# Side-chain replacements in a nanobody modelled against a Corynebacterium glycogen debranching enzyme N-terminal domain-containing protein

The surface covered by the binder consisted of neighbouring β-strands and their adjoining loops, where aliphatic side chains lay among arginines and acidic residues. It belonged to a glycogen debranching enzyme N-terminal domain-containing protein from Corynebacterium, and the binder was a 114-residue nanobody. All structures and binding effects described here were computed, and none was measured.

Target sequence: MIWRDNLLIREDDDPPAEGGARLAAVEDGTLRFGATPLRFTSGNPADLRAEGAHGEQFAVRKTSFTVARYAADCNGAAYELNRTGLRPRREIVDAQGNIVALTVARANGDLAVTVPREITLDIVFMTWCLTLIDAPVRRTRY

Starting nanobody sequence: QVQLVESGGGLVQAGGSLRLSCAASGSTGIIDIMGWYRQAPGKQRELVAAIAISGVIAYADSVKGRFTLSRDNAKNTVYLQMNSLKPEDTAVYYCNVEADREYWGQGTQVTVSS

The two are predicted to dock like this:
Amino acid sequence: MIWRDNLLIREDDDPPAEGGARLAAVEDGTLRFGATPLRFTSGNPADLRAEGAHGEQFAVRKTSFTVARYAADCNGAAYELNRTGLRPRREIVDAQGNIVALTVARANGDLAVTVPREITLDIVFMTWCLTLIDAPVRRTRY
Amino acid sequence: QVQLVESGGGLVQAGGSLRLSCAASGSTGIIDIMGWYRQAPGKQRELVAAIAISGVIAYADSVKGRFTLSRDNAKNTVYLQMNSLKPEDTAVYYCNVEADREYWGQGTQVTVSS
Repeated sequence: MIWRDNLLIREDDDPPAEGGARLAAVEDGTLRFGATPLRFTSGNPADLRAEGAHGEQFAVRKTSFTVARYAADCNGAAYELNRTGLRPRREIVDAQGNIVALTVARANGDLAVTVPREITLDIVFMTWCLTLIDAPVRRTRY
Repeated sequence: QVQLVESGGGLVQAGGSLRLSCAASGSTGIIDIMGWYRQAPGKQRELVAAIAISGVIAYADSVKGRFTLSRDNAKNTVYLQMNSLKPEDTAVYYCNVEADREYWGQGTQVTVSS
């Protein structure tokens, strides 16, 4: 799946019905995954924050001097978003050490997302934040 | 720019094994991720296994411990060793590559009879 512009979509061999591959969107400072909204309260690439409808706190923060390491707290769930090579690539790891997503930033500003398990609100939030961190051209648009 | 050639599918009895291979050609760029997805009739396409250029491998929970993904970097080829096959593994298996963009194979049928 891929973050392209403001949409998280599946890339299918045949085009599905319009909007059928859409998993999430970010519009007017709000991320929507299904019926669930997260409102961004900070757009700082070193400290991105959002709030859920019931006050749930979501954050992605830089934890190293460089962009090599970020940490997330998604309503109490902890993750690490670590860069793994020369290109902007990350492994997202939960508190148990499980890989929950792999990300690759493309030169055009797209973010490729590979999810070995079920896609979650936490993954959608963290990977949107990574579009702003790993594809700096997006920061001038979003 | 990248073409994917898949092989190794077929019909096998439950408890049997198959080995899928996928060779990527035509690319002169970096291949960041190679792996396999599968799609059963009436279901969404799901990740089976993927290997990142770092050597990190992610498996779907349903195949962990039964399937082994490996990569031959010299040949730009990935192999999926499928052991202890179950009827639930019946699907079309698609090679997938993340390089300059995403590339898909044509798919190979795996059928596991009970």

Residues are numbered sequentially along each chain, without an antibody numbering scheme. Every replacement was made in the nanobody, on the current lead, which at first was the starting design.

Step 1. Seemingly, the Ile30Gly/Ala58Thr variant's predicted affinity was far lower than that of the current lead. Ile30 in CDR1 had rested against target Arg87, and Ala58 in CDR2 against target Pro116. Glycine removes a side chain and loosens the backbone, while threonine adds a polar branch. The variant could not be placed reliably on the target, and neither replacement could be singled out. Both were discarded.

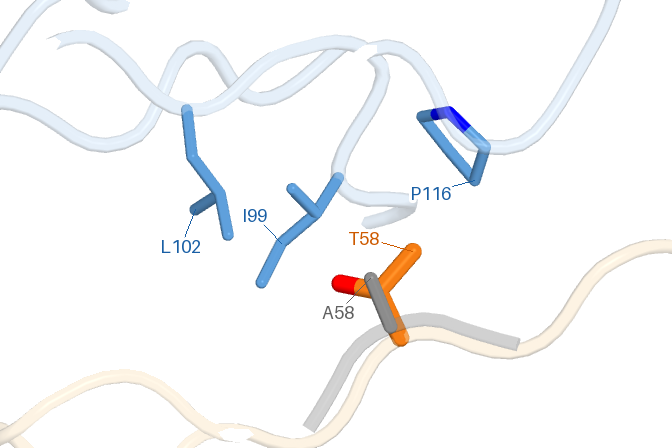
Ala58Thr with target Ile99, Leu102 and Pro116, showing, as in all close-ups, the old side chain in gray, the new in orange and target residues in blue. Each close-up shows one of several predicted models, with close polar atoms joined by dashes; the discussion ignores those that don't recur across predictions.

Step 2. Per the model, Ile33Glu probably lowered affinity for the target by a large margin. This CDR1 isoleucine had lain against target Leu102 and Val104, and the variant had no dependable binding position. Burying a carboxylate against aliphatic side chains costs hydration without supplying a polar partner, which plausibly explained the loss. Ile33 was retained.

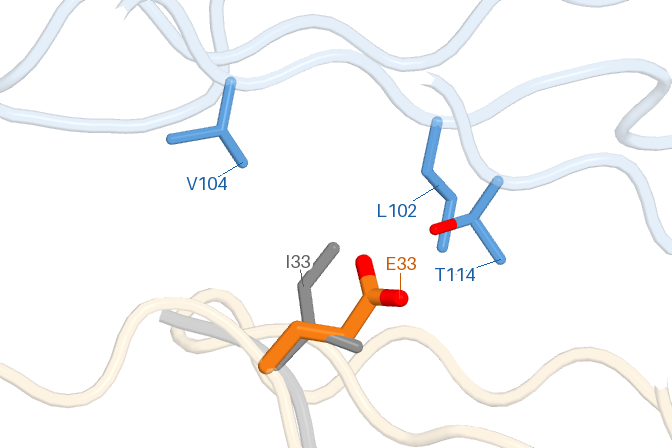
Ile33Glu, laid onto the earlier design's pose, with target Leu102, Val104 and Thr114.

Step 3. Asp32Pro left the nanobody a much weaker predicted binder. Asp32 in CDR1 had formed salt bridges with target Arg87 and Arg89 and touched Val104. No trustworthy complex was obtained for the variant. Proline cannot offer arginine a polar partner, and it also restricts the backbone, so the loop shape may have suffered as well. The lead was unchanged.

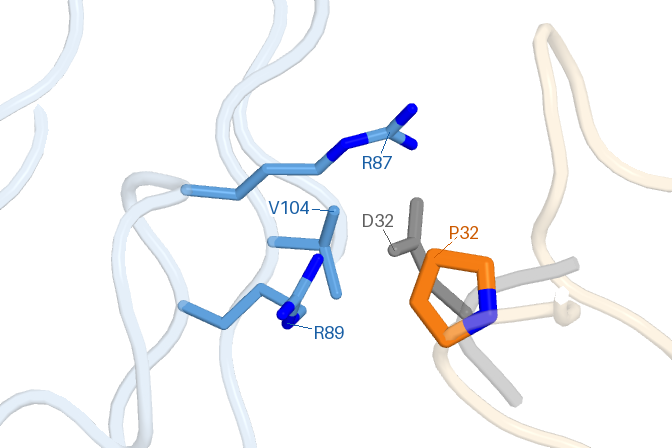
Asp32Pro with target Arg87, Arg89 and Val104.

Step 4. For predicted binding, Val56Ile together with Ala99Pro was strongly detrimental. Val56 in CDR2 had contacted target Glu91 and Ile99, whereas Ala99 in CDR3 only grazed target Arg87. Isoleucine adds a single carbon, and proline can redirect a loop even from a position with little contact. The variant's placement was uncertain, leaving the cause unresolved, and the pair was dropped.

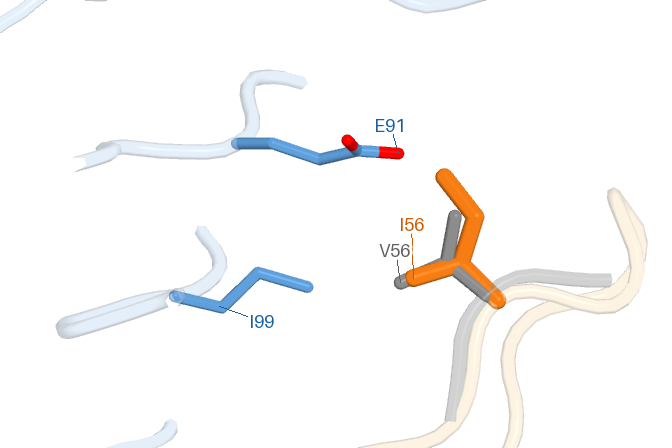
Val56Ile, laid onto the earlier design's pose, with target Glu91 and Ile99.

Step 5. The modelled interaction of the Asp100Ser/Arg101Leu variant lost a great deal of strength against the current lead. Both original CDR3 residues had only brushed target Arg106, and the variant found no well-defined position on the target. Such marginal contacts did not explain the loss, although the charged pair may have supported the loop's conformation. Neither replacement was kept.

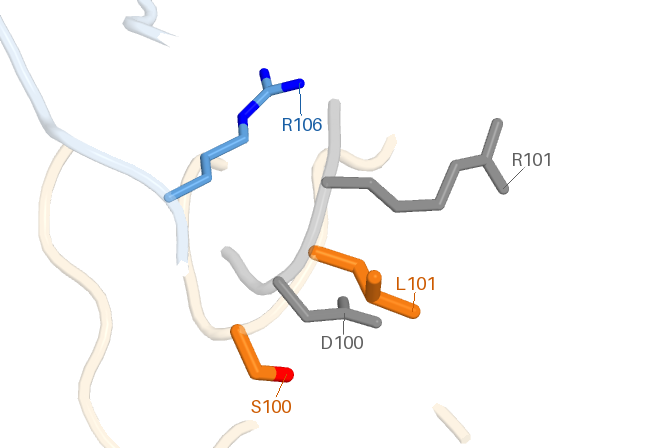
Asp100Ser and Arg101Leu with target Arg106.

Step 6. The computed result for Glu102Arg was that binding improved greatly. Glu102 in CDR3 had pressed against target Glu11, bringing negative charges together. Arginine removed that pairing and hydrogen-bonded to target Thr114. It also approached the similarly positive Arg106 of the target, but relief of the acidic repulsion and the new hydrogen bond apparently outweighed this. The variant became the current lead.

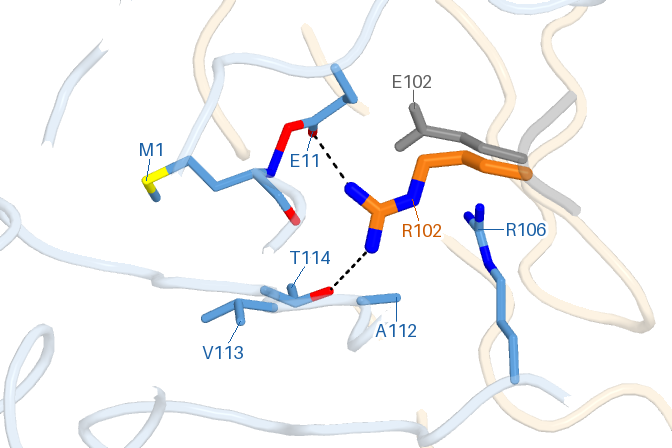
Glu102Arg with target Met1, Glu11, Arg106, Ala112, Val113 and Thr114.

Step 7. The Ser54Asp/Glu98Ile variant's computed affinity appeared far lower than that of the current lead. Ser54 in CDR2 had hydrogen-bonded to target Glu91, while Glu98 in CDR3 had lain over target Val104 and Ala112 and formed a salt bridge with Arg106. No reliable complex emerged. A short acidic side chain might have been repelled by Glu91, and isoleucine cannot form a salt bridge, but these effects were not separable. Both replacements were set aside.

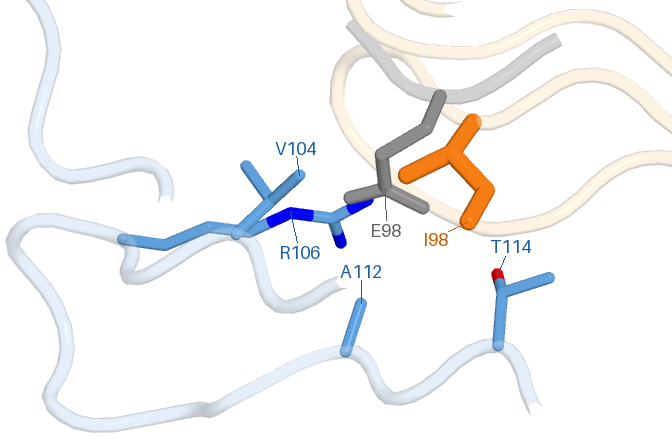
Glu98Ile with target Val104, Arg106, Ala112 and Thr114.

Step 8. According to the model, Val56Ile with Tyr103Phe probably did not alter affinity appreciably. Ile56 kept valine's contacts with target Glu91 and Ile99, and CDR3 position 103 stayed clear of the target with either ring. Binder Asp100 gained a hydrogen bond to the backbone of target Ala107, without evident benefit. The tolerance of Ile56 suggested that Ala99Pro had caused the loss in step 4, although the leads differed. The pair was not adopted.

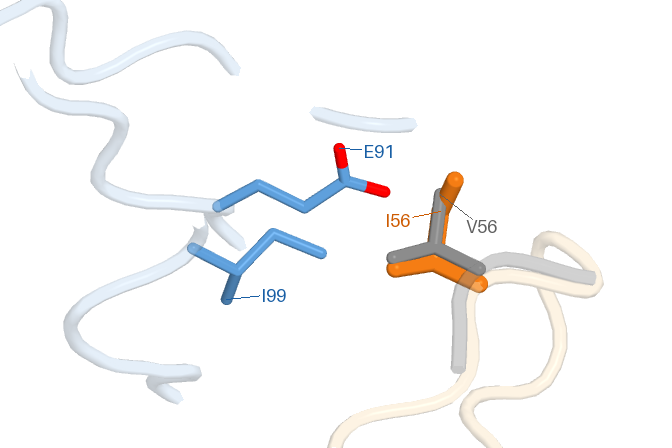
Val56Ile with target Glu91 and Ile99.

Step 9. Ile30Tyr and Ser54Lys together left the nanobody a far weaker binder in the prediction. Tyr30 still rested against target Arg87, but Lys54 lost serine's hydrogen bond to target Glu91 and made no lasting contact in its place. The hydrogen bond from binder Arg102 to target Thr114 also disappeared. Lysine may have been unwelcome near target Arg89, though a contribution from tyrosine could not be excluded. The lead stood.

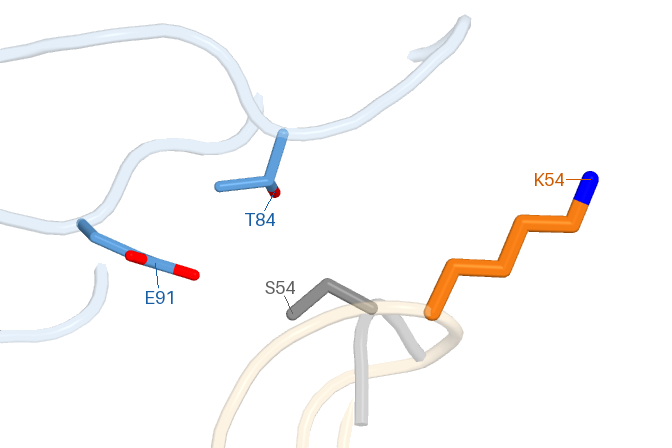
Ser54Lys with target Thr84 and Glu91.

Step 10. For modelled binding, Arg102Trp was detrimental. Tryptophan lay against target Met1 and Ala112, and its backbone hydrogen-bonded to target Asp13. The unfavourable approach to target Arg106 was gone, but so was the hydrogen bond to Thr114. The new nonpolar contacts apparently did not make up for losing a positive, hydrogen-bonding side chain near the target's acidic loop. Arg102 was retained.

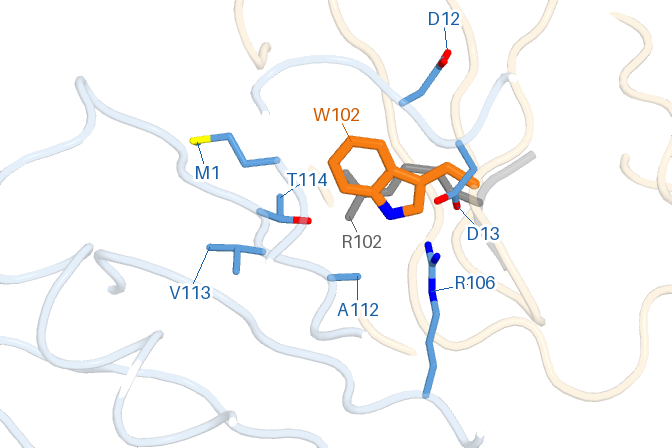
Arg102Trp with target Met1, Asp12, Asp13, Arg106, Ala112, Val113 and Thr114.

Step 11. The predicted interaction of the Glu98Tyr variant lost strength against the current lead. Tyrosine covered target Val104, Arg106 and Ala112 but gave up the salt bridge to Arg106. Elsewhere, binder Ala58 reached target Leu102, and Ala99 gained a backbone hydrogen bond with Arg106. However, binder Ile33, Ser54 and Val56 parted from target Leu102, Glu91 and Ile99, respectively. The ring probably shifted the nanobody as well as removing a useful charge, and Glu98 was kept.

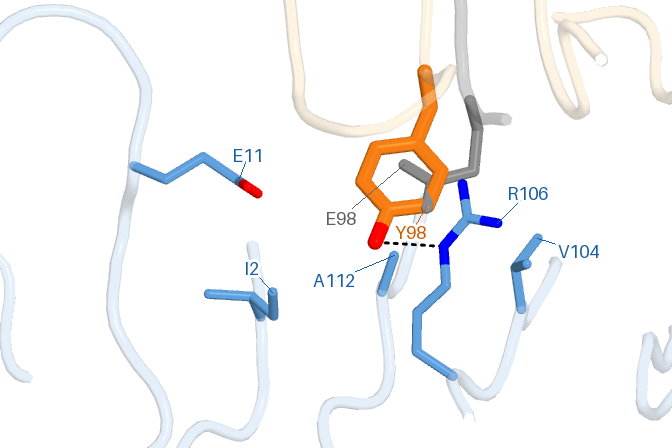
Glu98Tyr with target Ile2, Glu11, Val104, Arg106 and Ala112.

Step 12. The outcome for Asp32Tyr with Ile33Ala was that computed binding deteriorated sharply. In the lead, Asp32 formed a salt bridge with target Arg89 and touched Val104, while Ile33 covered target Leu102 and Val104. The variant could not be positioned with confidence. Crowding by tyrosine, loss of the charge or a cavity left by alanine could each have contributed. Both replacements were rejected.

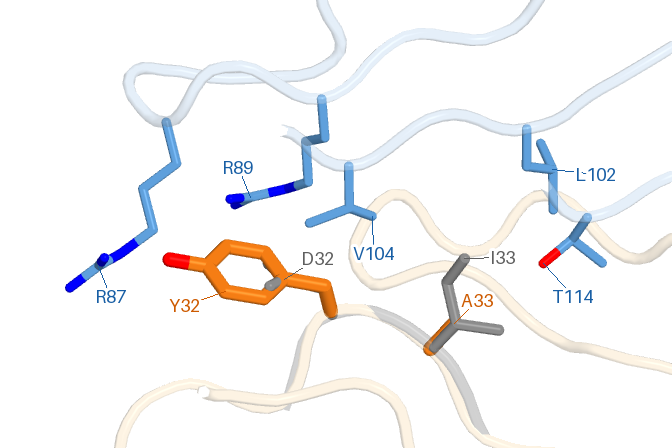
Asp32Tyr and Ile33Ala, laid onto the earlier design's pose, with target Arg87, Arg89, Leu102, Val104 and Thr114.

Step 13. Seemingly, the Ser54Glu variant's predicted affinity was higher than that of the current lead. In place of serine's hydrogen bond to target Glu91, glutamate formed a salt bridge with target Arg89, hydrogen-bonded to Thr84 and lay along Thr84 and Gly85. Binder Val56 exchanged its contact with target Ile99 for one with Thr84. Glutamate's length probably let its charge reach Arg89 while avoiding Glu91; the shorter aspartate had never been tested alone. This variant became the current lead.

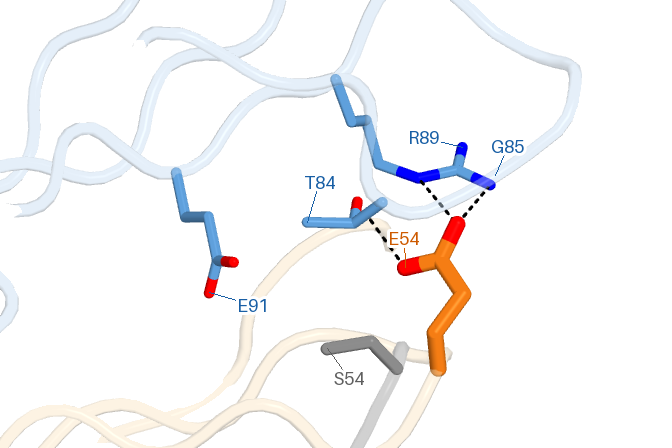
Ser54Glu with target Thr84, Gly85, Arg89 and Glu91.

Step 14. In the model, Arg102Leu probably lowered affinity severely. In this lead, Arg102 formed a salt bridge with target Glu11 and hydrogen bonds with Thr114 and the backbone of Val113, despite the nearby Arg106. Leucine merely rested against Glu11. Together with the glutamate and tryptophan results, this implied that the site favoured a long, positive hydrogen-bond donor. Arg102 stayed.

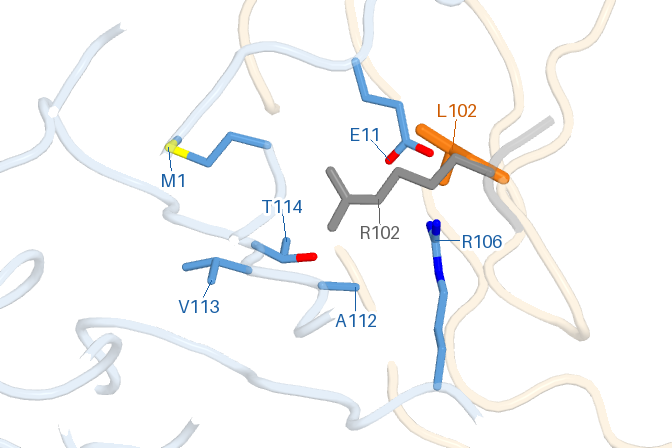
Arg102Leu with target Met1, Glu11, Arg106, Ala112, Val113 and Thr114.

Step 15. Gly29Lys with Ala52Leu left the nanobody a stronger predicted binder. Position 29 in CDR1 made no persistent target contact before or after. In CDR2, Leu52 reached target Thr84 and Leu102, which alanine had not engaged. Binder Glu54 settled more closely against target Arg89, while Ile33 lost contact with target Leu102. Leucine plausibly filled unused space, but neither replacement was tested alone. Both were carried forward in the new lead.

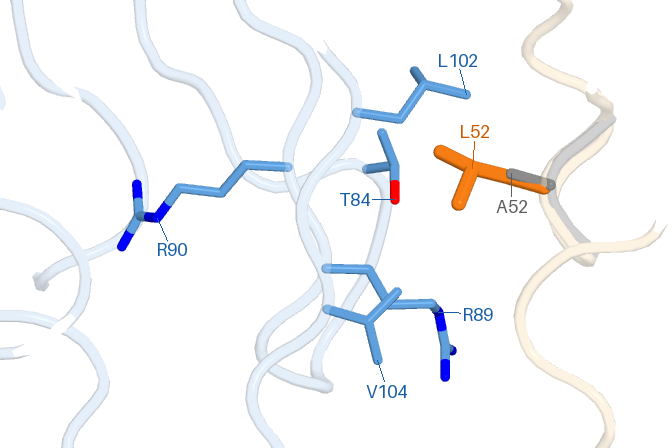
Ala52Leu with target Thr84, Arg89, Arg90, Leu102 and Val104.

Step 16. For predicted binding, Tyr59His was essentially neutral. Both side chains at this CDR2 position only skimmed target Pro116. At the rim of the interface, exchanging one polar ring for another presumably mattered little. Tyr59 was kept.

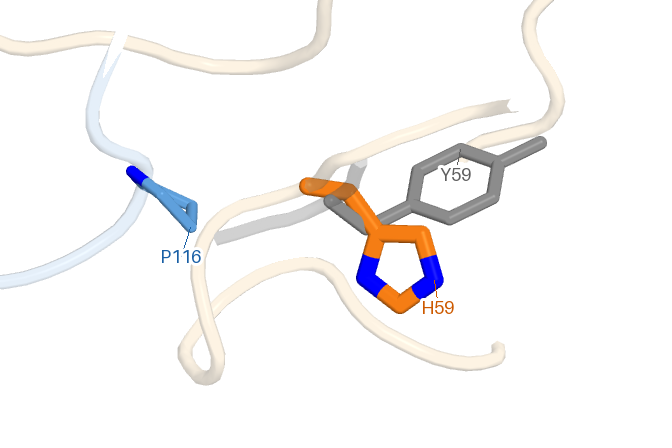
Tyr59His with target Pro116.

Step 17. The modelled interaction of the Asp32Ser variant kept roughly the strength of the current lead. Serine replaced the salt bridge to target Arg89 with a hydrogen bond and still touched Val104. A small polar residue therefore seemed sufficient, perhaps because binder Glu54 now also paired with Arg89. This suggested that the proline and tyrosine variants had suffered from more than lost charge. The lead was unchanged.

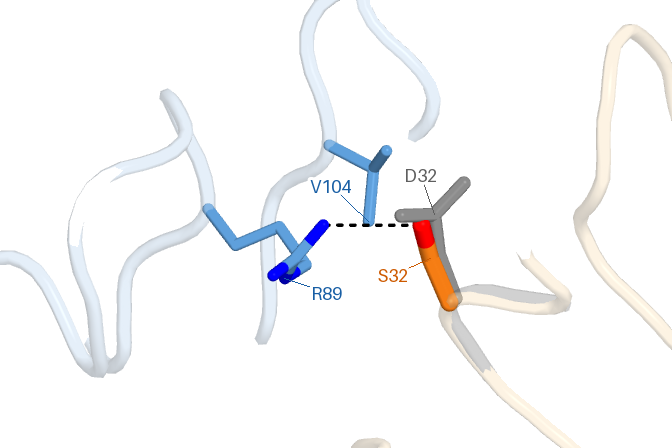
Asp32Ser with target Arg89 and Val104.

Step 18. The prediction for Ile33Val was that binding held about steady. Isoleucine's contact with target Val104 became marginal with valine, and binder framework residue Arg45 gained a hydrogen bond to the backbone of target Asp12. With binder Leu52 covering target Leu102, a slightly smaller hydrophobic side chain was apparently adequate here. The replacement was not adopted.

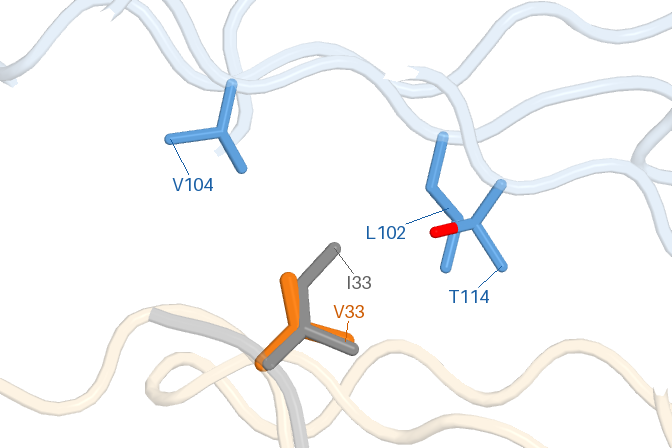
Ile33Val with target Leu102, Val104 and Thr114.

The best design overall was the lead from step 15, carrying Gly29Lys, Ala52Leu, Ser54Glu and Glu102Arg. It was predicted to bind far better than the starting design, and its interface was modelled with confidence.

Final nanobody sequence: QVQLVESGGGLVQAGGSLRLSCAASGSTKIIDIMGWYRQAPGKQRELVAAILIEGVIAYADSVKGRFTLSRDNAKNTVYLQMNSLKPEDTAVYYCNVEADRRYWGQGTQVTVSS

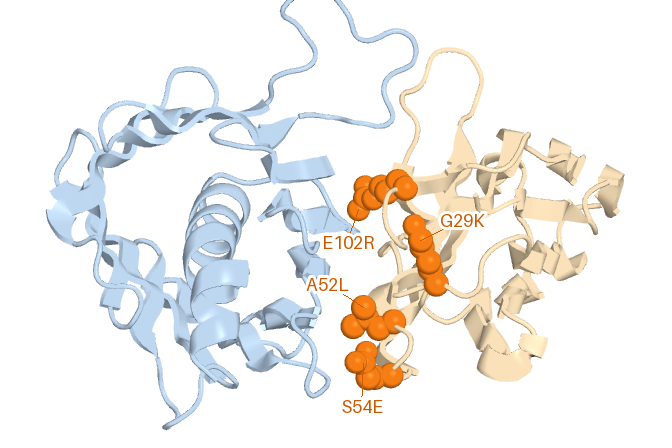
The whole final complex, with the target in pale blue, the binder in pale orange and side chains that differ from the start as orange spheres.

For this target, the predictions favoured a hydrophobic centre bordered by matched charges. In CDR3, they favoured arginine at binder position 102, reaching target Glu11, Val113 and Thr114, and glutamate at 98, lying over target Val104 and Ala112 and pairing with Arg106. Target Arg89 was best met by glutamate at binder position 54 and a small polar residue, aspartate or serine, at 32. The patch around target Leu102 and Val104 suited isoleucine or valine at binder position 33 and probably leucine at 52, although Leu52 was only tested alongside Lys29. The framework also contributed contacts that were never varied: binder Leu47 lay along target Thr114 to Pro116, Asp61 paired with Arg117, and Trp104 rested against Asp12.

The predictions disfavoured an acid at binder position 33, proline at 32, tyrosine at 98, and glutamate, leucine or tryptophan at 102. Proline at 99, lysine at 54 and the replacements at 30, 58, 100 and 101 were suspect, but appeared only in pairs. Conservative changes at 56, 59 and 103 offered no computed gain.